Substitutions in a minibinder against bacterial guanylate kinase

The target is a bacterial guanylate kinase, the enzyme that converts GMP to GDP. Its sequence is: MSKNLIVLSAPSGTGKTTICKELLRRNKNWKFSISATTRPPRENEVDGKDYIFMSNQKFDHMAKFGDFLEWEWVHGNKYGTLAGQLEDVIDENEIMILDIDVKGGFSIMEEYPENTFSIFIEPPGFDIPEKKLVLEERLLKRGNEQTTQIKNRLKRFEKEMEFIDRFDSSFVNDDLKEAIVAVENAIKENI

The starting binder has 64 residues: QRYFELPLGVIMDEEELKDQDIGYLQDNGVHDEAEIQRYLAKLFDWFEKNPGSHFSDFYDWARQ

Here is the predicted structure of the unmutated complex.
């Protein structure tokens, strides 16, 4: 039974997006899961490449008829994973990276337990309090967020860390190049 | 604590509904706590009276 679906989850601020981009650059035959969204596209976004953009009405219709494996509200819009996309990858014996939060990741692991390899990426630090300080410093350096928002992200981080042991593997992103190589090797050993 | 009906049978409480809109407030430069609370009062009241609505429906209404 092939591991086709690579679930990649990480707290905000850990560098997951950069790791995903580099994995796909290094492995041209790996696919990336494109989420559907009700959010309007930004001026630099392309339908079918960045997201599958759709109306509220189409999204709701598809959700009612079971076309999404999982979906959730994010900042006043809906985002979802199309089940057909994942099933096609499995049927064609291909590899797909899913950049997804912990909740969505569990939905995929539950539905496709024999085809899913799950990875959690975490910040450096000896223990949770130290990792939390690292994230707080990184979020403060971004300079765009209120103290309340940072507090909420750190609370979410704590919650996400409760589930780290349920992932197949976890990796620390301290040195980005080392993290990319470690994650890539783990994926190649399990696909 | 109030509960709001959204599309597809989703139920949100006040904090969940607020969390959906916090990014919108920041993008529009709203940082004053009193202004935020007035906005949230409108948001909660509107969704209470308009169950099953999308956030875009509230934004369209609020702009009028």
């Amino acid at each position: 039974m092939s591991k086709n679906l690579i679930v990649l989850s990480a707290p905000s601020g850990t560098g997951k997006t950069t790791i995903c981009k580099e994995l796909l650059r290094r492995n041209k035959n790996w696919k990336f899961s494109i989420s559907a969204t009700t959010r309007p596209p930004r001026e630099n976004e392309v339908d079918g490449k960045d997201y599958i953009f759709m109306s509220n009405q189409k999204f709701d219709h598809m959700a009612k008829f079971g076309d999404f494996l999982e979906w959730e509200w994010v900042h006043g819009n809906k985002y979802g994973t199309l089940a057909g996309q994942l099933e096609d990858v499995i049927d064609e014996n291909e590899i797909m990276i899913l950049d997804i939060d912990v909740k969505g990741g569990f939905s995929i692991m539950e539905e496709y337990p024999e085809n899913t390899f799950s990875i959690f990426i975490e910040p450096p630090g000896f223990d949770i309090p130290e990792k939390k300080l690292v994230l707080e410093e990184r979020l403060l350096k971004r300079g765009n967020e209120q103290t309340t928002q940072i507090k909420n992200r750190l609370k979410r981080f704590e919650k996400e860390m409760e589930f780290i042991d349920r992932f197949d593997s976890s990796f620390v992103n301290d040195d980005l190049k080392e993290a990319i190589v470690a994650v890539e090797n783990a994926i190649k050993e399990n696909i | 604590q109030r509960y709001f009906e959204l599309p597809l049978g989703v139920i949100m409480d006040e904090e969940e509904l607020k969390d959906q809109d916090i990014g919108y407030l920041q993008d529009n430069g709203v940082h004053d706590e009193a202004e935020i609370q007035r906005y949230l009062a409108k948001l909660f009241d509107w969704f209470e009276k308009n169950p099953g609505s999308h956030f875009s429906d509230f934004y369209d209404w609020a702009r009028q």

The site on the target includes the aromatic strand residues Trp71 and Trp73 and a loop carrying His75 and Gly76. Around them lie polar side chains such as Arg42, Asn56, Asp60 and Lys78. All structures and binding changes described here are computed predictions, not observations. Each mutant is built on the current lead, the best binder so far, and compared with it. The starting design, which cannot be placed reliably on the target, holds that role initially.

The first mutant has leucine in place of Phe55, and the prediction is greatly enhanced binding. The binder now takes up a defined position, with Leu55, in its third helix, resting against the target's Gly76. A smaller, more flexible side chain may settle more easily against this loop, though there are no dependable starting contacts for comparison. This mutant becomes the current lead.

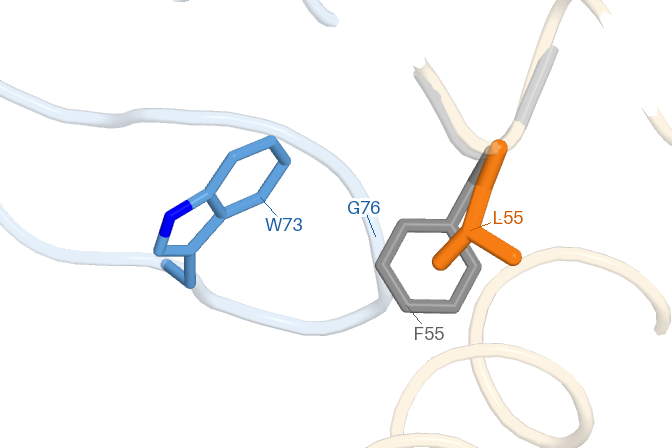
Leucine (orange) in place of the binder's Phe55 (gray), with target residues Trp73 and Gly76 in blue. Only one of the repeated predictions is pictured each time, with dashes for its possible hydrogen bonds; a bond that most other predictions lack is treated as absent in the text.

Next to the current lead, a mutant with methionine in place of Leu6, glutamine in place of His54 and phenylalanine in place of Leu55 is predicted to bind far worse. Leu6, in the binder's first strand, lies against the target's Trp73, which methionine only grazes. Gln54 keeps the histidine's partners and Phe55 adds contact with Trp73, but the binder's Tyr24 and Asp27 let go of target residues 75 to 77. That loosening may explain the loss, though no single substitution can be blamed.

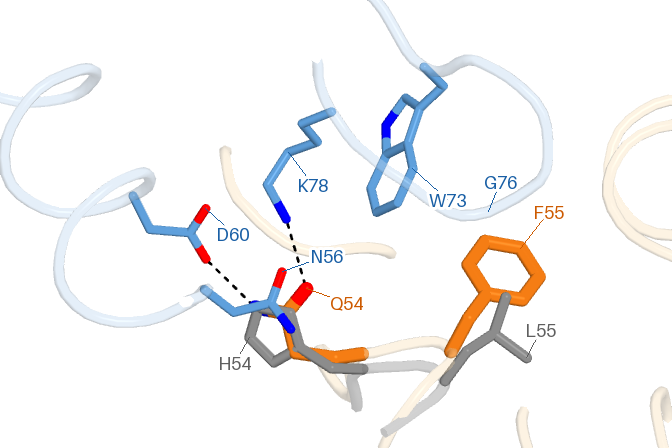
Glutamine in place of His54 and phenylalanine in place of Leu55, with target Asn56, Asp60, Trp73, Gly76 and Lys78.

As far as predicted binding goes, asparagine in place of Gln20 together with glutamine in place of His54 is highly detrimental. From the binder's first helix, Gln20 touches the target's Trp73 and hydrogen bonds to the backbone of His75 and Gly76. Asparagine, one carbon shorter, reaches only Gly76. The binder's Pro7 also leaves Trp73, and its Asp27 switches from target His75 to Asn77. Since position 54 keeps its contacts, lost reach at position 20 seems the likelier cause.

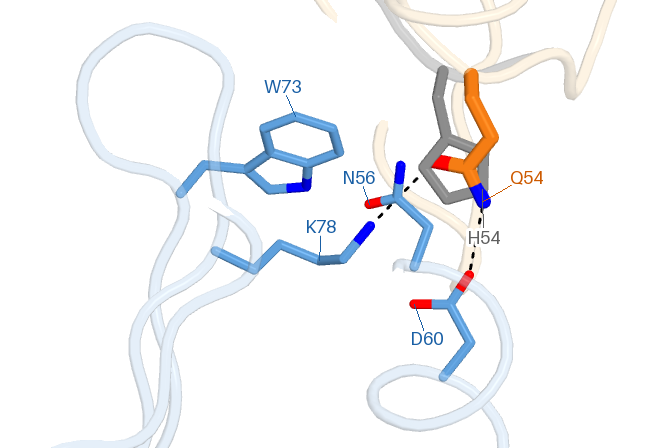
Glutamine in place of His54, with target Asn56, Asp60, Trp73 and Lys78.

With glutamate in place of Val10, asparagine in place of His54 and phenylalanine in place of Leu55, the modelled interaction loses much of its strength. In the current lead, Val10 in the second strand sits against both target tryptophans, while the loop residue His54 hydrogen bonds to the target's Asp60 and Lys78. Added charge and shorter reach could disturb these contacts, but the mutant has no reliable placement to confirm it.

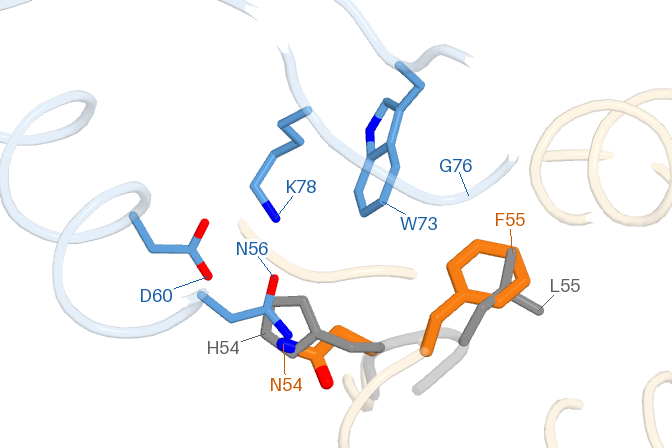
Asparagine in place of His54 and phenylalanine in place of Leu55, overlaid on the lead's pose with target Asn56, Asp60, Trp73, Gly76 and Lys78.

Due to isoleucine in place of Lys18 and phenylalanine in place of Leu55, the predicted interaction is severely undermined. The binder's position becomes uncertain, and with it the contact that Leu55 makes with target Gly76. Lys18, in the first helix, has no lasting partner on the target, so contacts say little about its part.

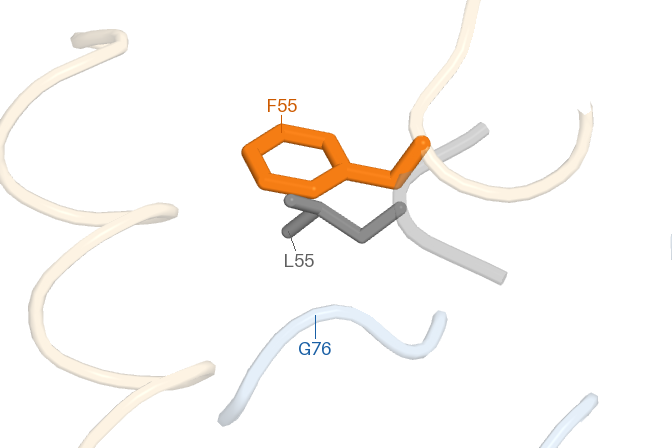
Phenylalanine in place of Leu55, overlaid on the lead's pose with target Gly76.

For alanine in place of Ser53 with phenylalanine in place of Leu55, the prediction is enhanced binding. Phe55 spans the target's Trp73 and Gly76, where leucine meets only the glycine, although the binder's His54 loses its bond to target Lys78. This mutant differs from the starting design only by Ala53, so alanine accounts for the gain over the start. Neither serine nor alanine steadily touches the target, which suggests an indirect effect, perhaps on the loop leading to Phe55. The current lead now carries Ala53 and Phe55.

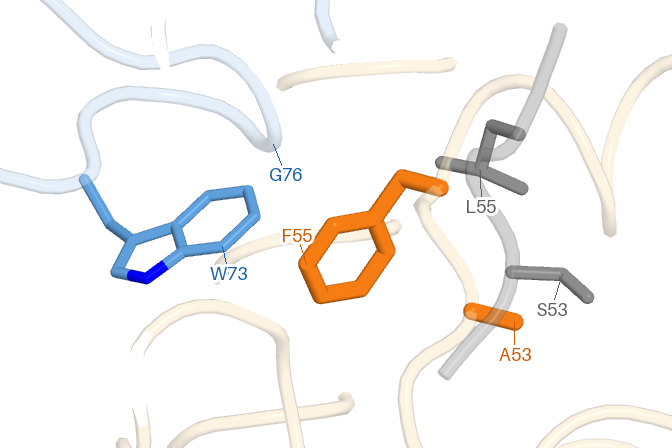
Alanine in place of Ser53 and phenylalanine in place of Leu55, with target Trp73 and Gly76.

Compared with this lead, a mutant with glutamate in place of Val10, tyrosine in place of Trp46 and glutamine in place of His54 is expected to bind far worse. No trustworthy complex emerges. Glutamate puts a charge where valine meets the target's tryptophans. Trp46, in the second helix, makes no steady target contact and may instead support the binder's fold. These effects cannot be separated here.

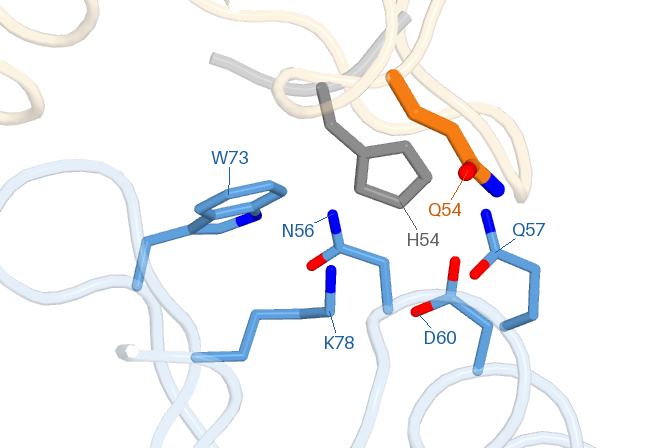
Glutamine in place of His54, overlaid on the lead's pose with target Asn56, Gln57, Asp60, Trp73 and Lys78.

On its own, glutamate in place of Val10 is highly detrimental to predicted binding. Valine offers a nonpolar surface to the target's Trp71 and Trp73, and this single substitution leaves the binder without a settled position. Drawing a carboxylate out of water to lie beside aromatic rings can be costly, and this particular lead apparently cannot absorb the cost.

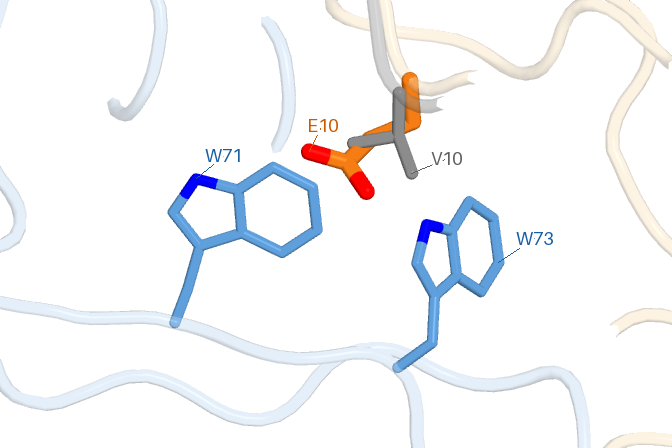
Glutamate in place of Val10, with target Trp71 and Trp73.

The computed interaction of a mutant with only isoleucine in place of Lys18 is far weaker than the current lead's. Its placement is again uncertain, and contacts do not explain why, since Lys18 has no steady hold on the target. The lysine may help the binder through its charge or by stabilizing the first helix.

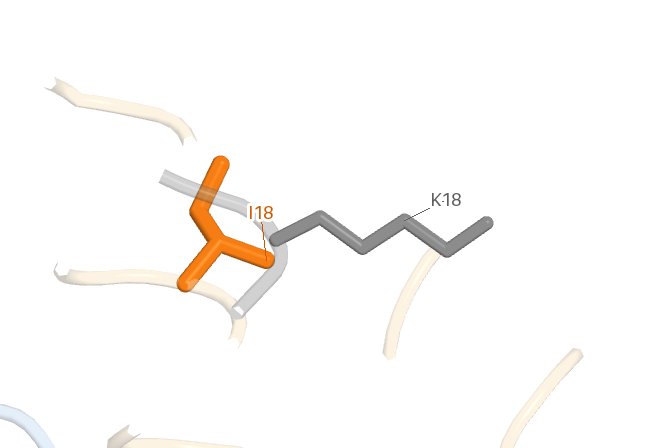
Isoleucine in place of Lys18, overlaid on the lead's pose, with no target residue near enough to draw.

With alanine in place of Leu6, asparagine in place of Gln20 and glycine in place of Tyr24, the modelled interaction is badly undermined. In the current lead, Leu6 and Gln20 both touch target Trp73, while Tyr24 lies against target Gly76 and Asn77 and forms a backbone hydrogen bond with His75. The mutant cannot be placed reliably. Every replacement is smaller, and glycine also tends to destabilize helices, so both packing and shape may suffer.

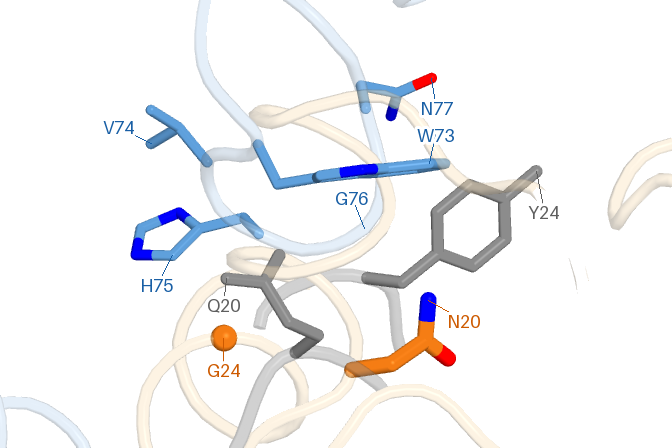
Asparagine in place of Gln20 and glycine in place of Tyr24, overlaid on the lead's pose with target residues Trp73 through Asn77.

Another mutant has serine in place of Leu6, tyrosine in place of Leu8 and valine in place of Gln20, and the prediction is sharply reduced binding. Leu8, on a binder loop, nestles among the target's Asp60, Ala63, Lys64, Trp71 and Lys78. Tyrosine may be too bulky there, serine offers target Trp73 little nonpolar surface, and valine's side chain cannot hydrogen bond. Without a dependable complex, all remain possible causes.

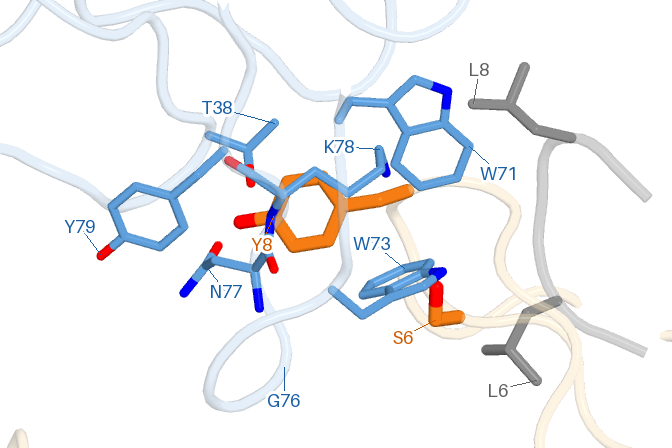
Tyrosine in place of Leu8 and serine in place of Leu6, overlaid on the lead's pose with target residues including Trp71, Trp73 and Lys78.

Next to the current lead, a mutant with glutamate in place of Val10, alanine in place of Asp21 and glutamine in place of His54 is predicted to bind better. Glu10 keeps valine's contact with target Trp71 but not Trp73. Gln54 retains target Asn56 and Asp60 and adds a hydrogen bond to Lys78, as suits an amide that both donates and accepts. The binder's His31 loses a backbone hydrogen bond to target Gln146.

Glu10 fares poorly alone, and also alongside Gln54 and Tyr46, so context matters. Position 21, in the first helix, has no steady target contact before or after, but removing its negative charge may offset the one added at position 10. No mutant tests Ala21 alone. All three substitutions pass into the current lead.

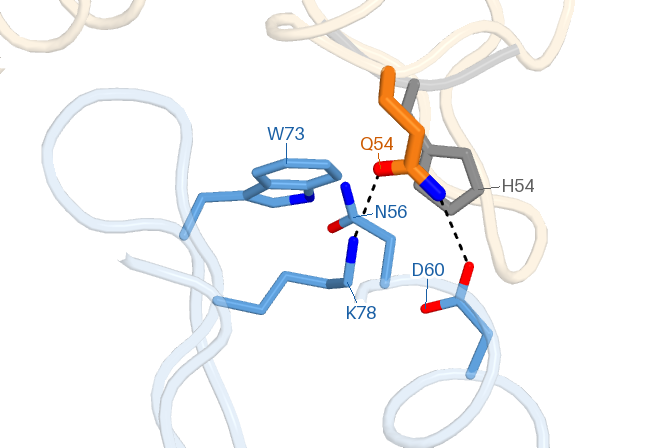
Glutamine in place of His54, with target Asn56, Asp60, Trp73 and Lys78.

As far as computed binding goes, asparagine in place of Asp19 with threonine in place of Gly23 is detrimental. In the first helix, position 19 gives up faint contacts with the target's Gln149 and Asn152, while Thr23 presses on target His75, which glycine only brushes. The binder's Gln20 and Tyr24 lose their backbone-to-backbone hydrogen bonds with the target loop, suggesting that the added bulk holds the helix away.

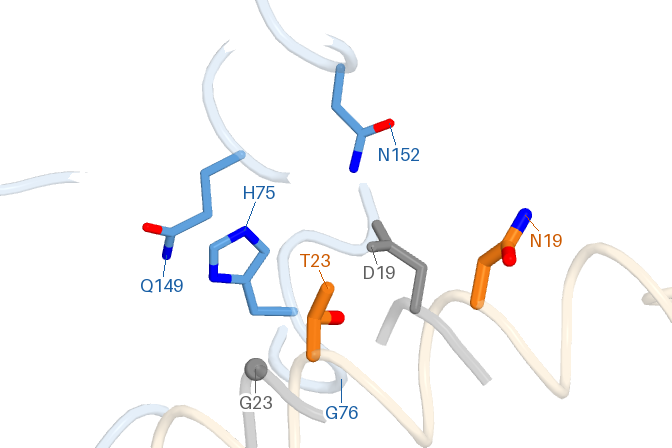
Threonine in place of Gly23 and asparagine in place of Asp19, with target His75, Gly76, Gln149 and Asn152.

With leucine in place of Glu10, the predicted interaction loses strength against the current lead. Both side chains touch the target's Trp71, but the binder's Leu8 now loses contact with target Lys64. Leucine's shape may nudge the neighboring loop, so a more hydrophobic residue beside a tryptophan is no guarantee of improvement.

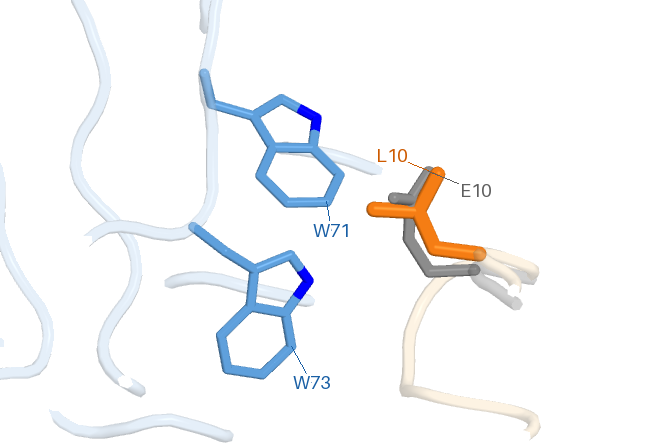
Leucine in place of Glu10, with target Trp71 and Trp73.

Methionine in place of Leu6 with histidine in place of Gln54 leaves the modelled interaction essentially undisturbed. This time methionine maintains the packing against target Trp73, and histidine keeps target Asn56 and Asp60 while losing Lys78. The bond to that lysine therefore looks dispensable, unless the substitutions offset each other. The current lead is retained.

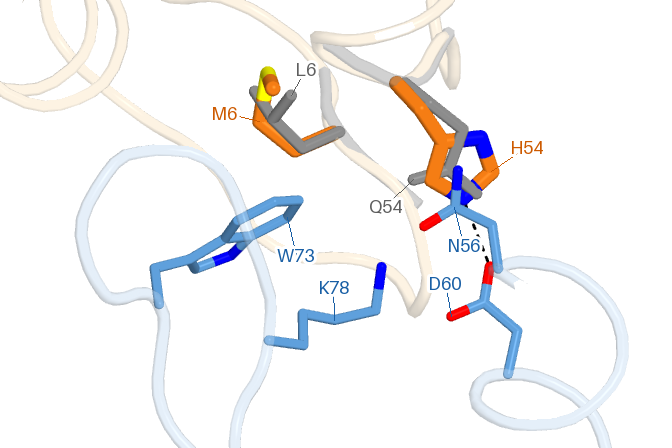
Histidine in place of Gln54 and methionine in place of Leu6, with target Asn56, Asp60, Trp73 and Lys78.

For arginine in place of Asp19 with valine in place of Asp27, the prediction is greatly reduced binding. Asp27, in the first helix, forms a salt bridge with the target's Arg42 that valine cannot make. Arginine reverses the charge at a position that only skims target Gln149 and Asn152. Either change could explain why the mutant finds no convincing placement.

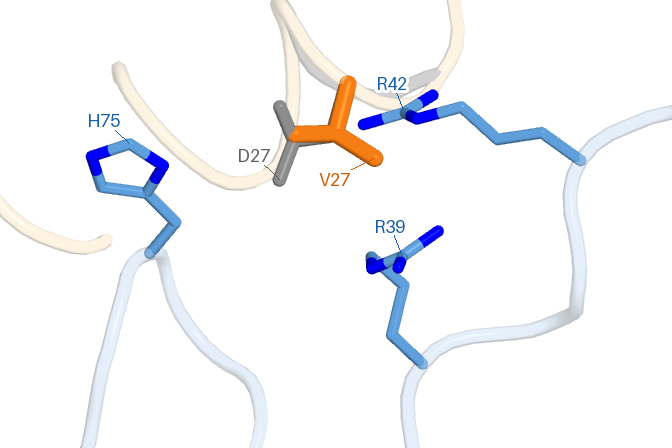
Valine in place of Asp27, overlaid on the lead's pose with target Arg39, Arg42 and His75.

The best design overall differs from the start by Glu10, Ala21, Ala53 and Gln54, and is predicted to bind far better, with a confidently modelled interface. Its sequence is: QRYFELPLGEIMDEEELKDQAIGYLQDNGVHDEAEIQRYLAKLFDWFEKNPGAQFSDFYDWARQ

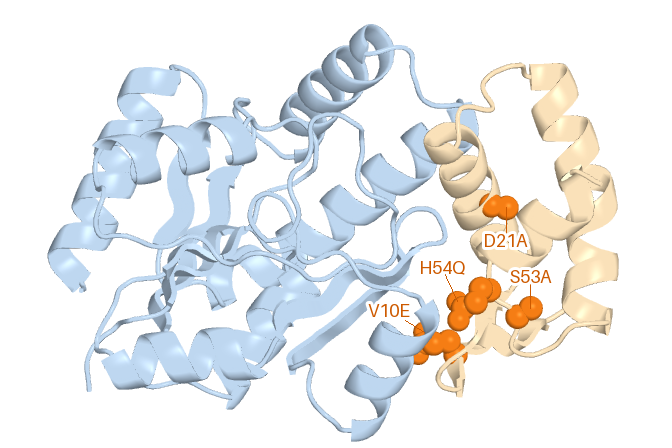
The final complex, with the target pale blue, the binder pale orange and side chains that differ from the start as orange spheres.

The predictions favor a binder that covers the target's Trp73 with nonpolar side chains, here Leu6, Pro7, Met12 and Phe55, and fits Leu8 beside target Trp71. Along the binder's first helix, they favor the long amide of Gln20 and the ring of Tyr24 against the target loop, a tiny residue at position 23, and an acid at position 27 for target Arg42. Binder position 54 suits glutamine or histidine, hydrogen bonding to target Asp60, while the binder's Ser56 bonds to target Asn56.

Away from the contacts, the predictions favor Ala53 and Lys18 in the binder, and they accept Glu10 at the interface only in the company of Ala21. They disfavor combinations that shorten the side chains meeting the target's Trp73, crowd its His75 loop or remove the acid facing its Arg42.